Student: The target is an HPt domain-containing protein from Thiotrichales, possibly just one domain of it. Its sequence is: MDETALIEGLGNDFAQDLVDSRITLFHNYLLELERHGSDIDLGLYEEVFRRFHGAKGTGGIYGMYCVTTVFHQLENLLTIISSPDNGNHRDIFLKMHSELDLVEKMARAWLGGERDLRAIFQEGKASMHANEFALVLEPLKSVSNQIFAVLEDNGYETTLVSDGMEAMQSLLLRHYDLFITSEQNRFINGSELIGFIKITPRFANVKTVYLATERKNKWAVCAPDIIIKKDSSLLDTLDCAIA

The starting design is a 74-residue minibinder: MLSERELKVLEILLEIIIERAKEDPEAAKQLAPLINSFADKDPELVSRIEPGDDQGTLIEKLESWLRRVRRRRR

The two are predicted to dock like this:
């Protein structure tokens, strides 16, 4: 048996195991983790993390790079739900289940002979927020362009603004499902905008995200739905948090 | 002095805040920092919301400011 045939056979075994049992097992683990809310079962969390990590590595060995990418995203999502937080992680768990469905779709295609999984991967990501709109207030163009790319990859139609008055005007004249703001000290600032959105009934369905350079626990009115550190992991954290 | 863009935004904002003040004047007063920021830019157009303003005073102030904004825009 030559090495190419052996490697393909083991890759087929991995994909078949995903389809037959492993994806279902992962869905069940996630349901169990969610049952306890913010009081996470640490032993189960560590088991699930190890299994995602193992599948990430195995995908790479067999050249299923899109599968490896999704398991990396699942690891990041697990990190979010493990963080000290009094919030409901329902949207994060829903995203994790959707990512597992994408893995299953890619594994089935691989078993059917497809070796280029990029189209399936990109279609899965782009459909996640089809017909949803995002507004981003970030004055630094290099950062706003990176945020734009993440949001567009996830299917959002994204508007970038560089000042708070422009953001307020856009909020008042157009529909948005997601508002992301950095801290900025010019009139109108990000904290004031979040406060306005959170207490105004017509914006009840707008998800609010604040990009913080430092820990922030004082708000003009009330806290955003999500706070993300503006550090080297910003884009990965954002990609995982939007659901 | 507020620009035409800022006046348009302020008009819509005041309409929203007046409706909020009719329903829940304490929630509407939480927007005082935002309104006070407009007052700082153009004090002849908009004056400050005070913590002690009751519902009637708050609505009267907001409606007066809305009339001024609308006149300025004409």
């Amino acid at each position: 048996m030559d090495e190419t045939a052996l490697i393909e056979g083991l890759g087929n075994d991995f994909a078949q195991d995903l389809v037959d049992s492993r994806i279902t097992l992962f869905h069940n683990y996630l349901l169990e983790l969610e049952r306890h809310g913010s009081d996470i079962d640490l032993g189960l969390y560590e088991e699930v993390f190890r299994r995602f990590h193992g599948a990430k590595g195995t995908g790479g060995i067999y050249g299923m790079y899109c599968v490896t990418t999704v398991f990396h995203q699942l690891e990041n999502l697990l990190t979010i739900i493990s963080s000290p937080d009094n919030g409901n992680h329902r949207d994060i768990f829903l995203k994790m289940h959707s990512e597992l469905d994408l893995v299953e779709k890619m594994a089935r295609a691989w078993l059917g002979g497809e070796r280029d999984l990029r189209a399936i991967f990109q279609e899965g990501k782009a459909s996640m927020h089809a017909n949803e709109f995002a507004l981003v207030l970030e004055p630094l163009k290099s950062v706003s362009n990176q945020i734009f790319a993440v949001l567009e990859d996830n299917g959002y139609e994204t508007t970038l603004v560089s000042d708070g008055m422009e953001a307020m005007q856009s909020l008042l004249l157009r529909h948005y499902d997601l508002f992301i703001t950095s801290e900025q000290n010019r009139f109108i600032n990000g904290s004031e905008l979040i406060g306005f959105i959170k207490i105004t009934p017509r914006f009840a369905n707008v998800k609010t995200v604040y990009l913080a350079t430092e820990r922030k626990n004082k708000w003009a009115v009330c806290a955003p739905d999500i706070i993300i550190k503006k550090d080297s992991s910003l884009l990965d954290t954002l990609d995982c948090a939007i659901a | 002095m507020l620009s035409e863009r800022e006046l348009k935004v302020l008009e819509i904002l005041l309409e929203i805040i007046i409706e909020r003040a009719k329903e829940d004047p304490e929630a509407a007063k939480q927007l005082a920092p935002l309104i006070n920021s407009f007052a700082d830019k153009d004090p002849e157009l908009v004056s400050r919301i005070e913590p002690g303003d009751d519902q009637g005073t708050l609505i009267e102030k907001l409606e007066s400011w809305l009339r001024r904004v609308r006149r300025r825009r004409r």

Where does it sit?

Tutor: On a largely hydrophobic site made of helices and loops. Binder helix 1 lies against the target's Met165, Met168, Gln169, Leu172 and Phe196, and helix 2 shares part of that surface while reaching Phe187, Ile188, Ile199 and Val221. All the structures and binding outcomes we discuss come from computation, and none has been measured.

Student: Let's call the best design so far the template. What happens to a candidate with V9T in helix 1 and F38Y in helix 2?

Tutor: The modelled interaction gets much weaker. Binder Val9 touches the target's Met165, Met168 and Gln169, and binder Phe38 touches Met165 and Phe187, but the candidate cannot be placed reliably. Each substitution brings a hydroxyl into greasy surroundings, which may be costly, though this pair cannot tell us which matters more.

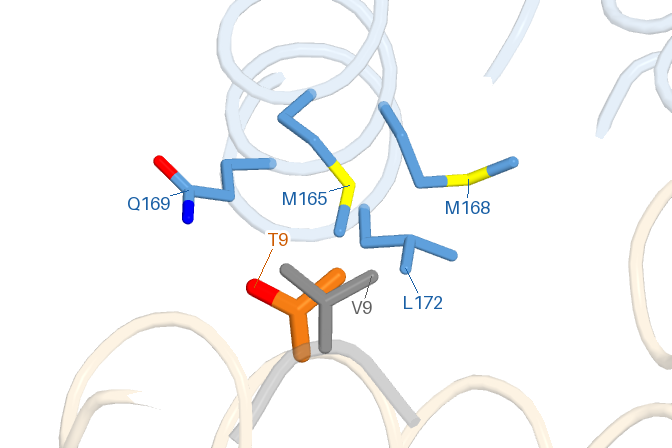
V9T is shown with the old side chain in gray, the new one in orange and target Met165, Met168, Gln169 and Leu172 in blue. Each close-up shows one of several predicted models, with close polar atoms joined by dashes; the text follows the consensus of the predictions, so the two can differ.

Student: What about S37D, in helix 2?

Tutor: It scores far below the template. Binder Ser37 rests against the target's Phe187, and with aspartate no dependable binding mode emerges. A carboxylate may be a poor neighbour for that ring and for target Glu192 nearby.

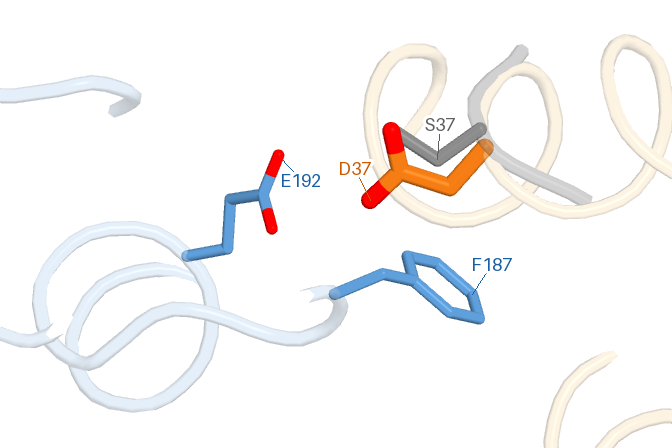
S37D is overlaid on the template's pose, beside target Phe187 and Glu192.

Student: And F38Y alone?

Tutor: That is expected to reduce affinity sharply. The phenylalanine's contacts with target Met165 and Phe187 give way to an uncertain placement, even without V9T. I infer that the extra hydroxyl is hard to accommodate as this template sits.

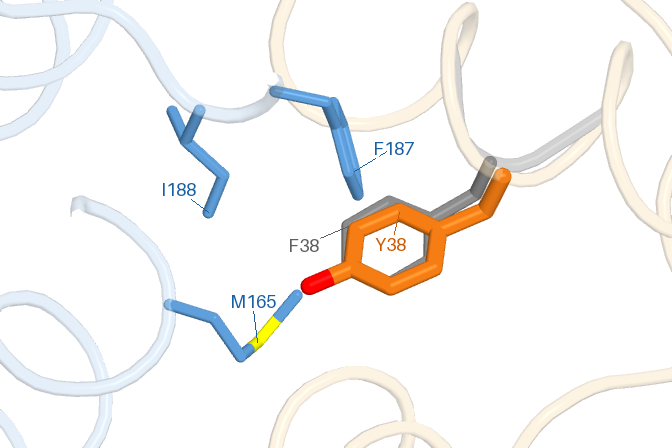
F38Y is superimposed on the template's pose, with target Met165, Phe187 and Ile188.

Student: How do L34I and S37A fare together in helix 2?

Tutor: The modelled interaction gets weaker. Binder Ile34 keeps leucine's partners, target Met168, Ile188 and Phe196, and Ala37 still meets target Phe187. Elsewhere, binder Val9 trades target Met168 for Leu172, and binder Phe38 loses Phe187. The altered shapes seem to disturb the neighbouring packing.

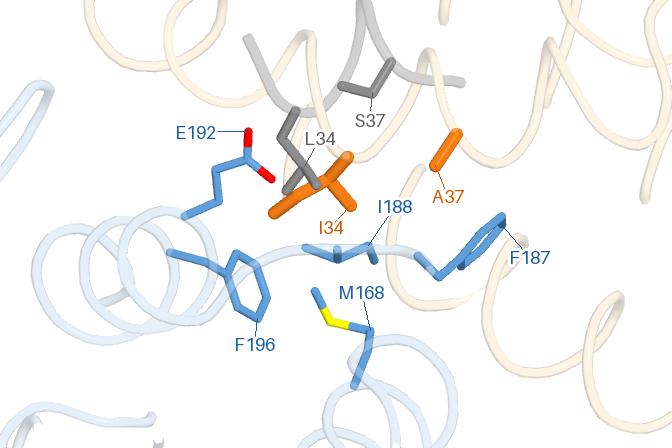
L34I and S37A appear with target Met168, Phe187, Ile188, Glu192 and Phe196.

Student: What does S37M do?

Tutor: This candidate scores far below the template. Where serine has a defined contact with target Phe187, methionine leaves the binder's position in doubt. Its length might crowd that spot, but there are no trustworthy contacts to confirm this.

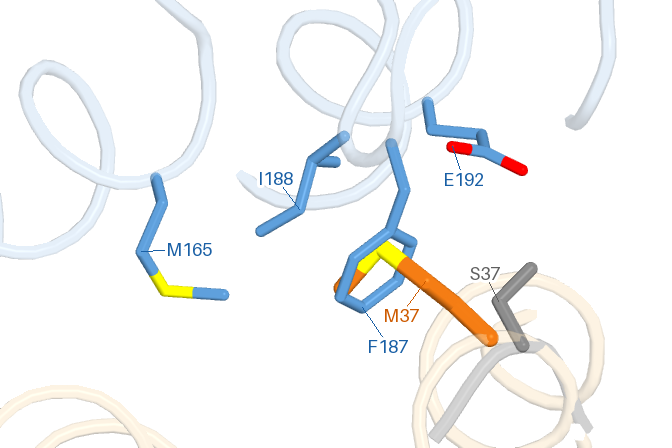
S37M is laid over the template's pose, near target Met165, Phe187, Ile188 and Glu192.

Student: And S37A by itself?

Tutor: The modelled interaction becomes far weaker, with no convincing arrangement against target Phe187. Since alanine is small, bulk cannot explain every loss here, and this template may depend on serine's hydroxyl. Why the drop is milder alongside L34I is unclear.

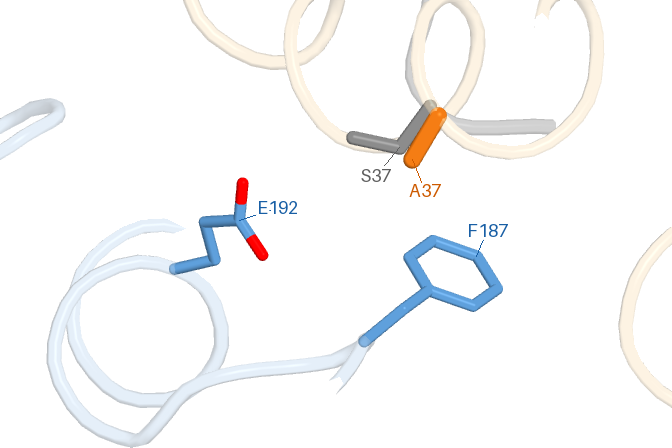
S37A is placed on the template's pose, next to target Phe187 and Glu192.

Student: What about I16G in helix 1 with L31R in helix 2?

Tutor: The pair is expected to reduce affinity greatly. Binder Ile16 lies against target Phe196 and Arg202, and binder Leu31 against Phe196 and Ile199, whereas the candidate has no settled placement. Glycine removes a side chain and tends to loosen helices, while arginine brings charge to a hydrophobic patch. Either could be responsible.

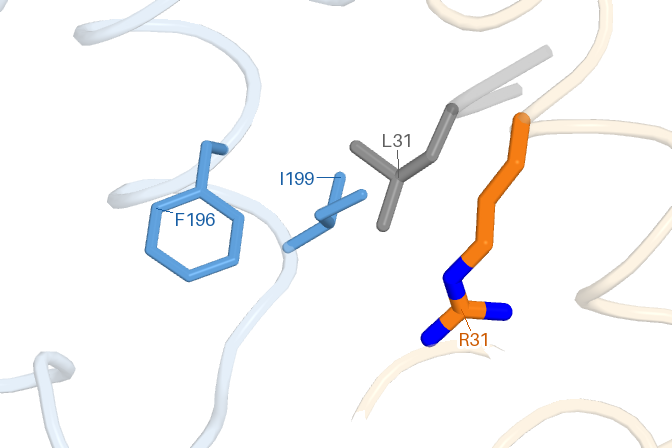
L31R is shown with target Phe196 and Ile199.

Student: How does Q30F, in helix 2, compare?

Tutor: It scores below the template. Phenylalanine touches target Val221 just as glutamine does, and binder Ile16 adds a contact with target Thr200. The ring finds no new partner, but the contacts don't account for the decline.

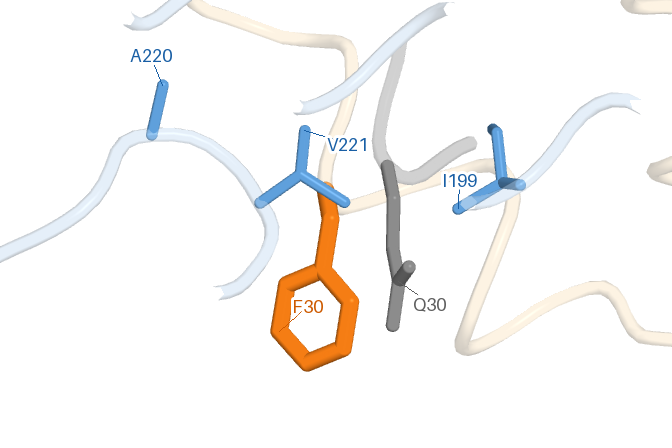
Q30F appears beside target Ile199, Ala220 and Val221.

Student: Suppose R5Q, in helix 1, accompanies L34I?

Tutor: The modelled interaction gets much weaker. Binder Arg5 lies along target Met165 and Gln169, and binder Leu34 sits among Met168, Ile188 and Phe196; after the substitutions, the docking is unreliable. Glutamine is shorter and uncharged, and isoleucine branches closer to the backbone, but their effects can't be separated.

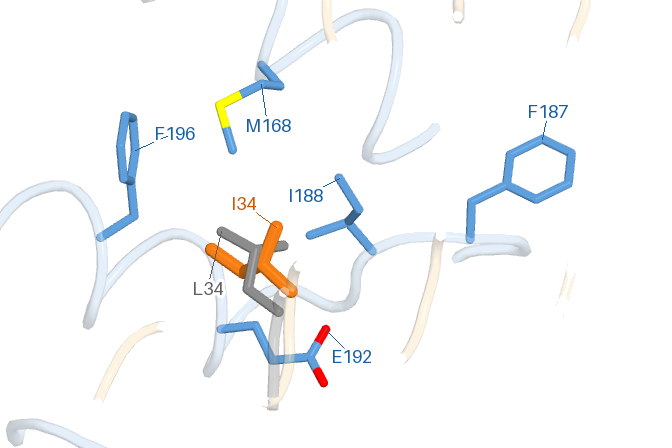
L34I is drawn among target Met168, Phe187, Ile188, Glu192 and Phe196.

Student: What about R20I in helix 1, with D24N in the following loop?

Tutor: This candidate scores above the template and replaces it. Binder Arg20 hydrogen-bonds to the backbone of target Ile199, whereas Ile20 nestles against target Thr200 and Pro201. Binder position 24 makes no lasting contact as either residue. Nonpolar packing at position 20 is a plausible reason, although D24N could contribute indirectly. Both carry forward.

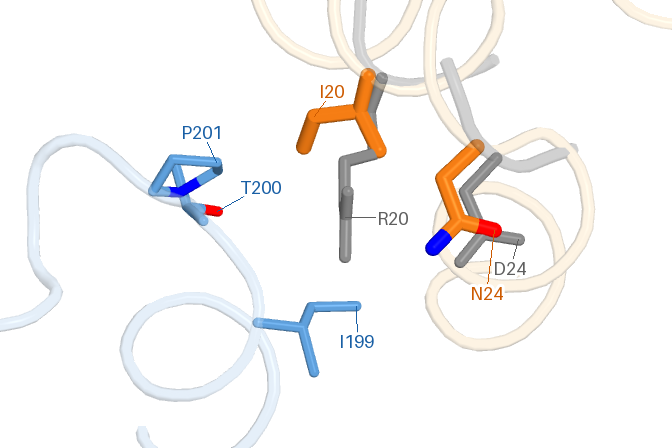
R20I and D24N are shown with target Ile199, Thr200 and Pro201.

Student: From that template, what does I20T do?

Tutor: It is expected to reduce affinity. Isoleucine's contacts with target Thr200 and Pro201 disappear, and threonine finds no stable replacement. It is similarly branched but smaller and more polar, which suggests that nonpolar reach matters here.

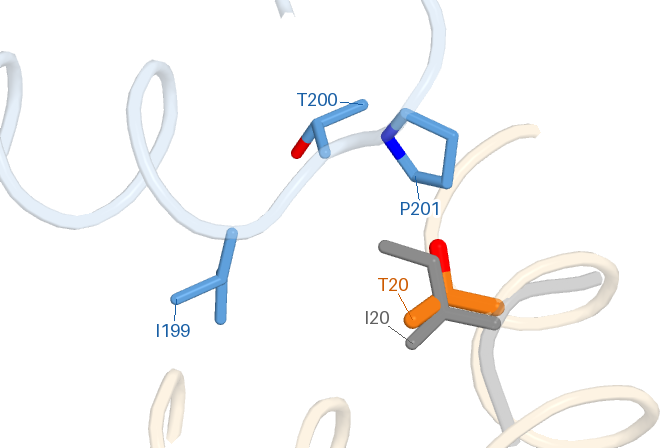
I20T appears near target Ile199, Thr200 and Pro201.

Student: And I20F combined with P33E, in helix 2?

Tutor: The modelled interaction gets far weaker, and the complex becomes uncertain. In the template, binder Ile20 meets target Thr200 and Pro201, while binder Pro33 only grazes Glu192 and Ala220. The ring may be too bulky, or the new glutamate may repel target Glu192, or both.

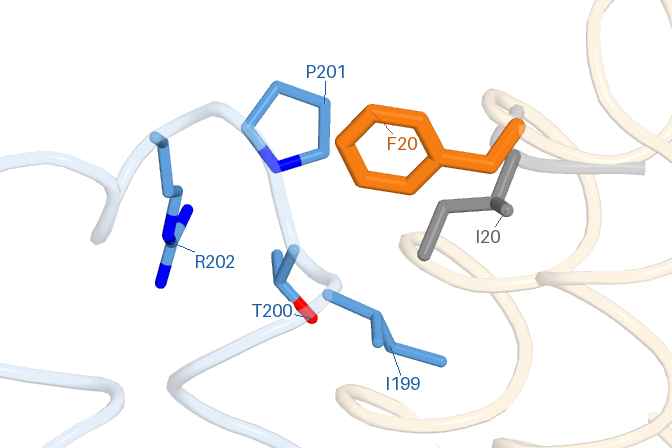
I20F is overlaid on the template's pose, with target Ile199, Thr200, Pro201 and Arg202.

Student: How about E6M and V9E, both in helix 1?

Tutor: Together they score far below the template. Binder Glu6 and Val9 both lean on target Met165, with Val9 also reaching Met168 and Gln169, and the candidate yields no credible placement. Burying a charge at position 9 is a likely problem, though E6M may share the blame.

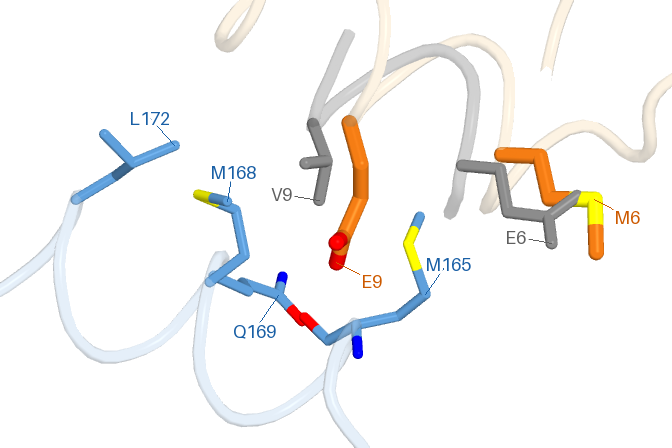
V9E and E6M are drawn with target Met165, Met168, Gln169 and Leu172.

Student: What happens with P33D?

Tutor: It is expected to reduce affinity substantially. Aspartate, like proline, just brushes target Glu192 and Ala220, while binder Ile20 loses target Thr200. Repulsion from Glu192 could act without close packing, and removing proline might also alter the shape of helix 2.

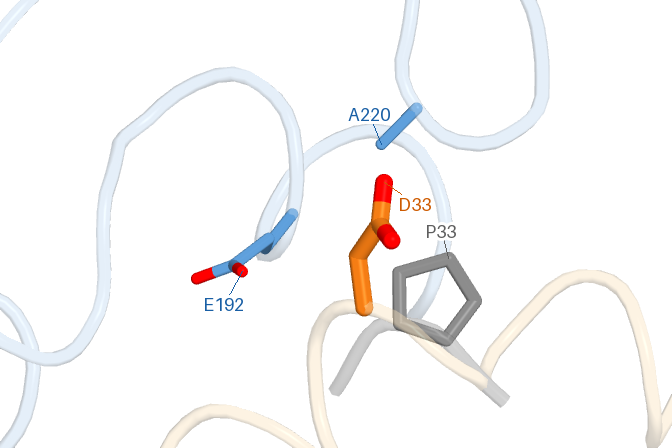
P33D is shown beside target Glu192 and Ala220.

Student: And I17F, in helix 1?

Tutor: The modelled interaction gets stronger, so this becomes the template. Binder Ile17 has no persistent partner on the target, but Phe17 reaches target Phe196, presumably because the larger ring spans the gap. Other contacts shift too: binder Arg5 and Val9 gain target Leu173 while losing Gln169 and Met165 respectively, binder Leu13 gains Met168, and binder Ile20 loses Thr200.

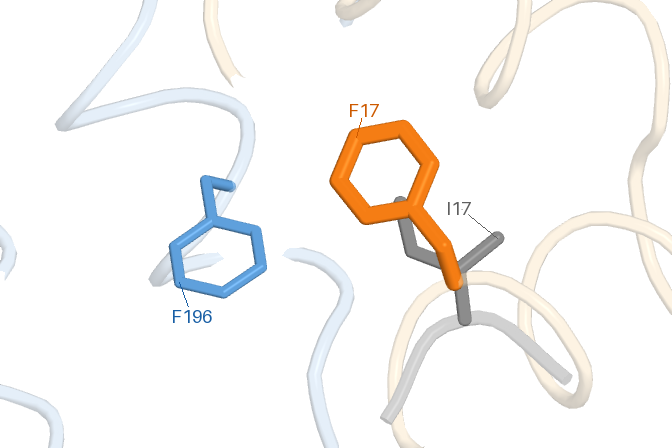
I17F appears with target Phe196.

Student: What do S37A and F38Y do together on this template?

Tutor: They are expected to enhance affinity, and both are kept. Position 37 moves from target Ile188 as serine to Met165 as alanine, while Tyr38 retains phenylalanine's contacts with target Met165 and Met168. Each substitution alone scores far below the starting design, where both positions touch target Phe187. Here their partners already differ, so helix 2 may sit in a way that suits alanine and leaves room for the hydroxyl. The two substitutions might also depend on each other.

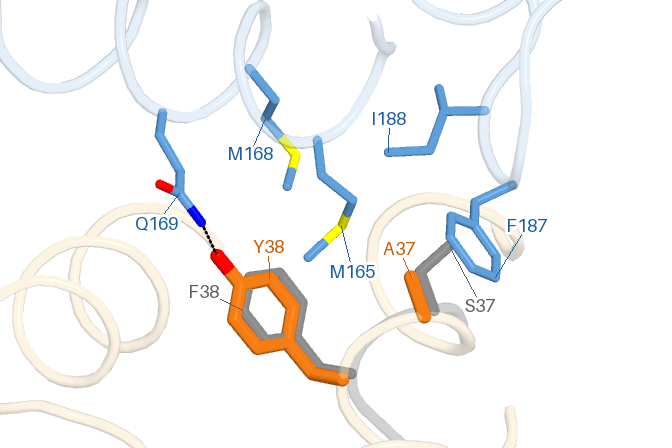
F38Y and S37A are shown among target Met165, Met168, Gln169, Phe187 and Ile188.

Student: How does P33E fare by itself?

Tutor: It scores far below the template. Binder Pro33 now sits against target Glu192, and glutamate keeps that contact, while binder Ala37 gains target Phe187. Placing two acids together is probably unfavorable, which agrees with P33D, although losing proline could matter in both cases.

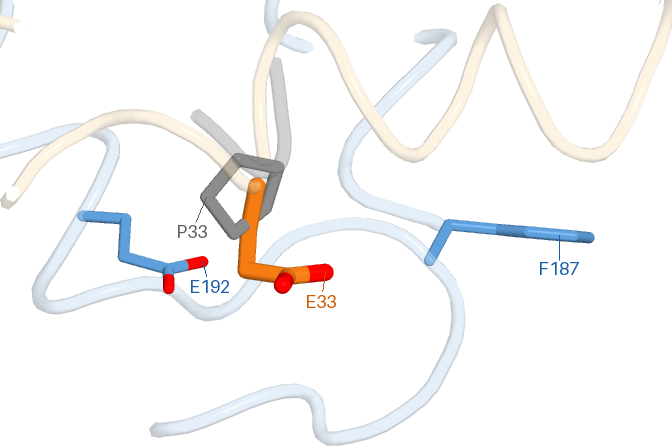
P33E is drawn near target Phe187 and Glu192.

Student: Which design is best overall?

Tutor: The one carrying I17F, R20I, D24N, S37A and F38Y. It scores far above the start, and its interface is predicted with confidence. Its sequence is: MLSERELKVLEILLEIFIEIAKENPEAAKQLAPLINAYADKDPELVSRIEPGDDQGTLIEKLESWLRRVRRRRR

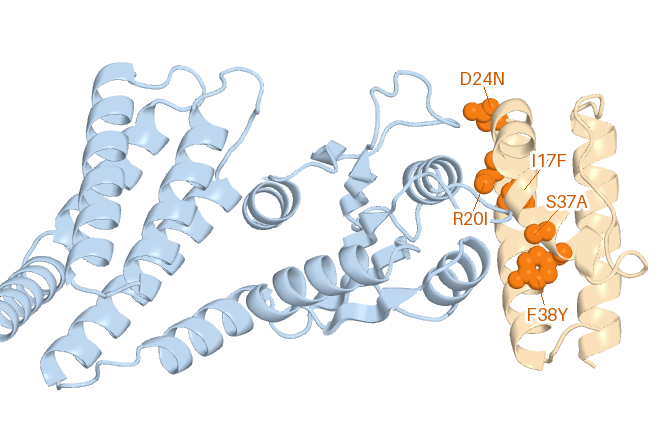
The whole final complex has the target in pale blue and the binder in pale orange, with side chains that differ from the start as orange spheres.

Student: So what does this target want from a binder?

Tutor: The predictions favor hydrophobic side chains gathered around target Phe196: binder Leu13, Ile16, Phe17, Ile20, Leu31 and Leu34. They prefer an aromatic ring at position 17, and isoleucine over threonine at 20. Leucine is the safer choice at 34, though it is only ever changed in pairs.

Along helix 1, binder Val9 and Ile12 cover target Leu173 and Leu172, and binder Arg5 hydrogen-bonds to target Gln169. On helix 2, a small Ala37 and an aromatic Tyr38 meet target Met165, but they are favored only as a pair in the later template, so they may not transfer to another.

The predictions argue most directly against acids at position 33, beside target Glu192, where proline is preferred. In the starting design they also disfavor aspartate or methionine at 37 and phenylalanine at 30. Paired substitutions suggest, less firmly, avoiding charge at 9 or 31, glycine at 16 and a bulky ring at 20.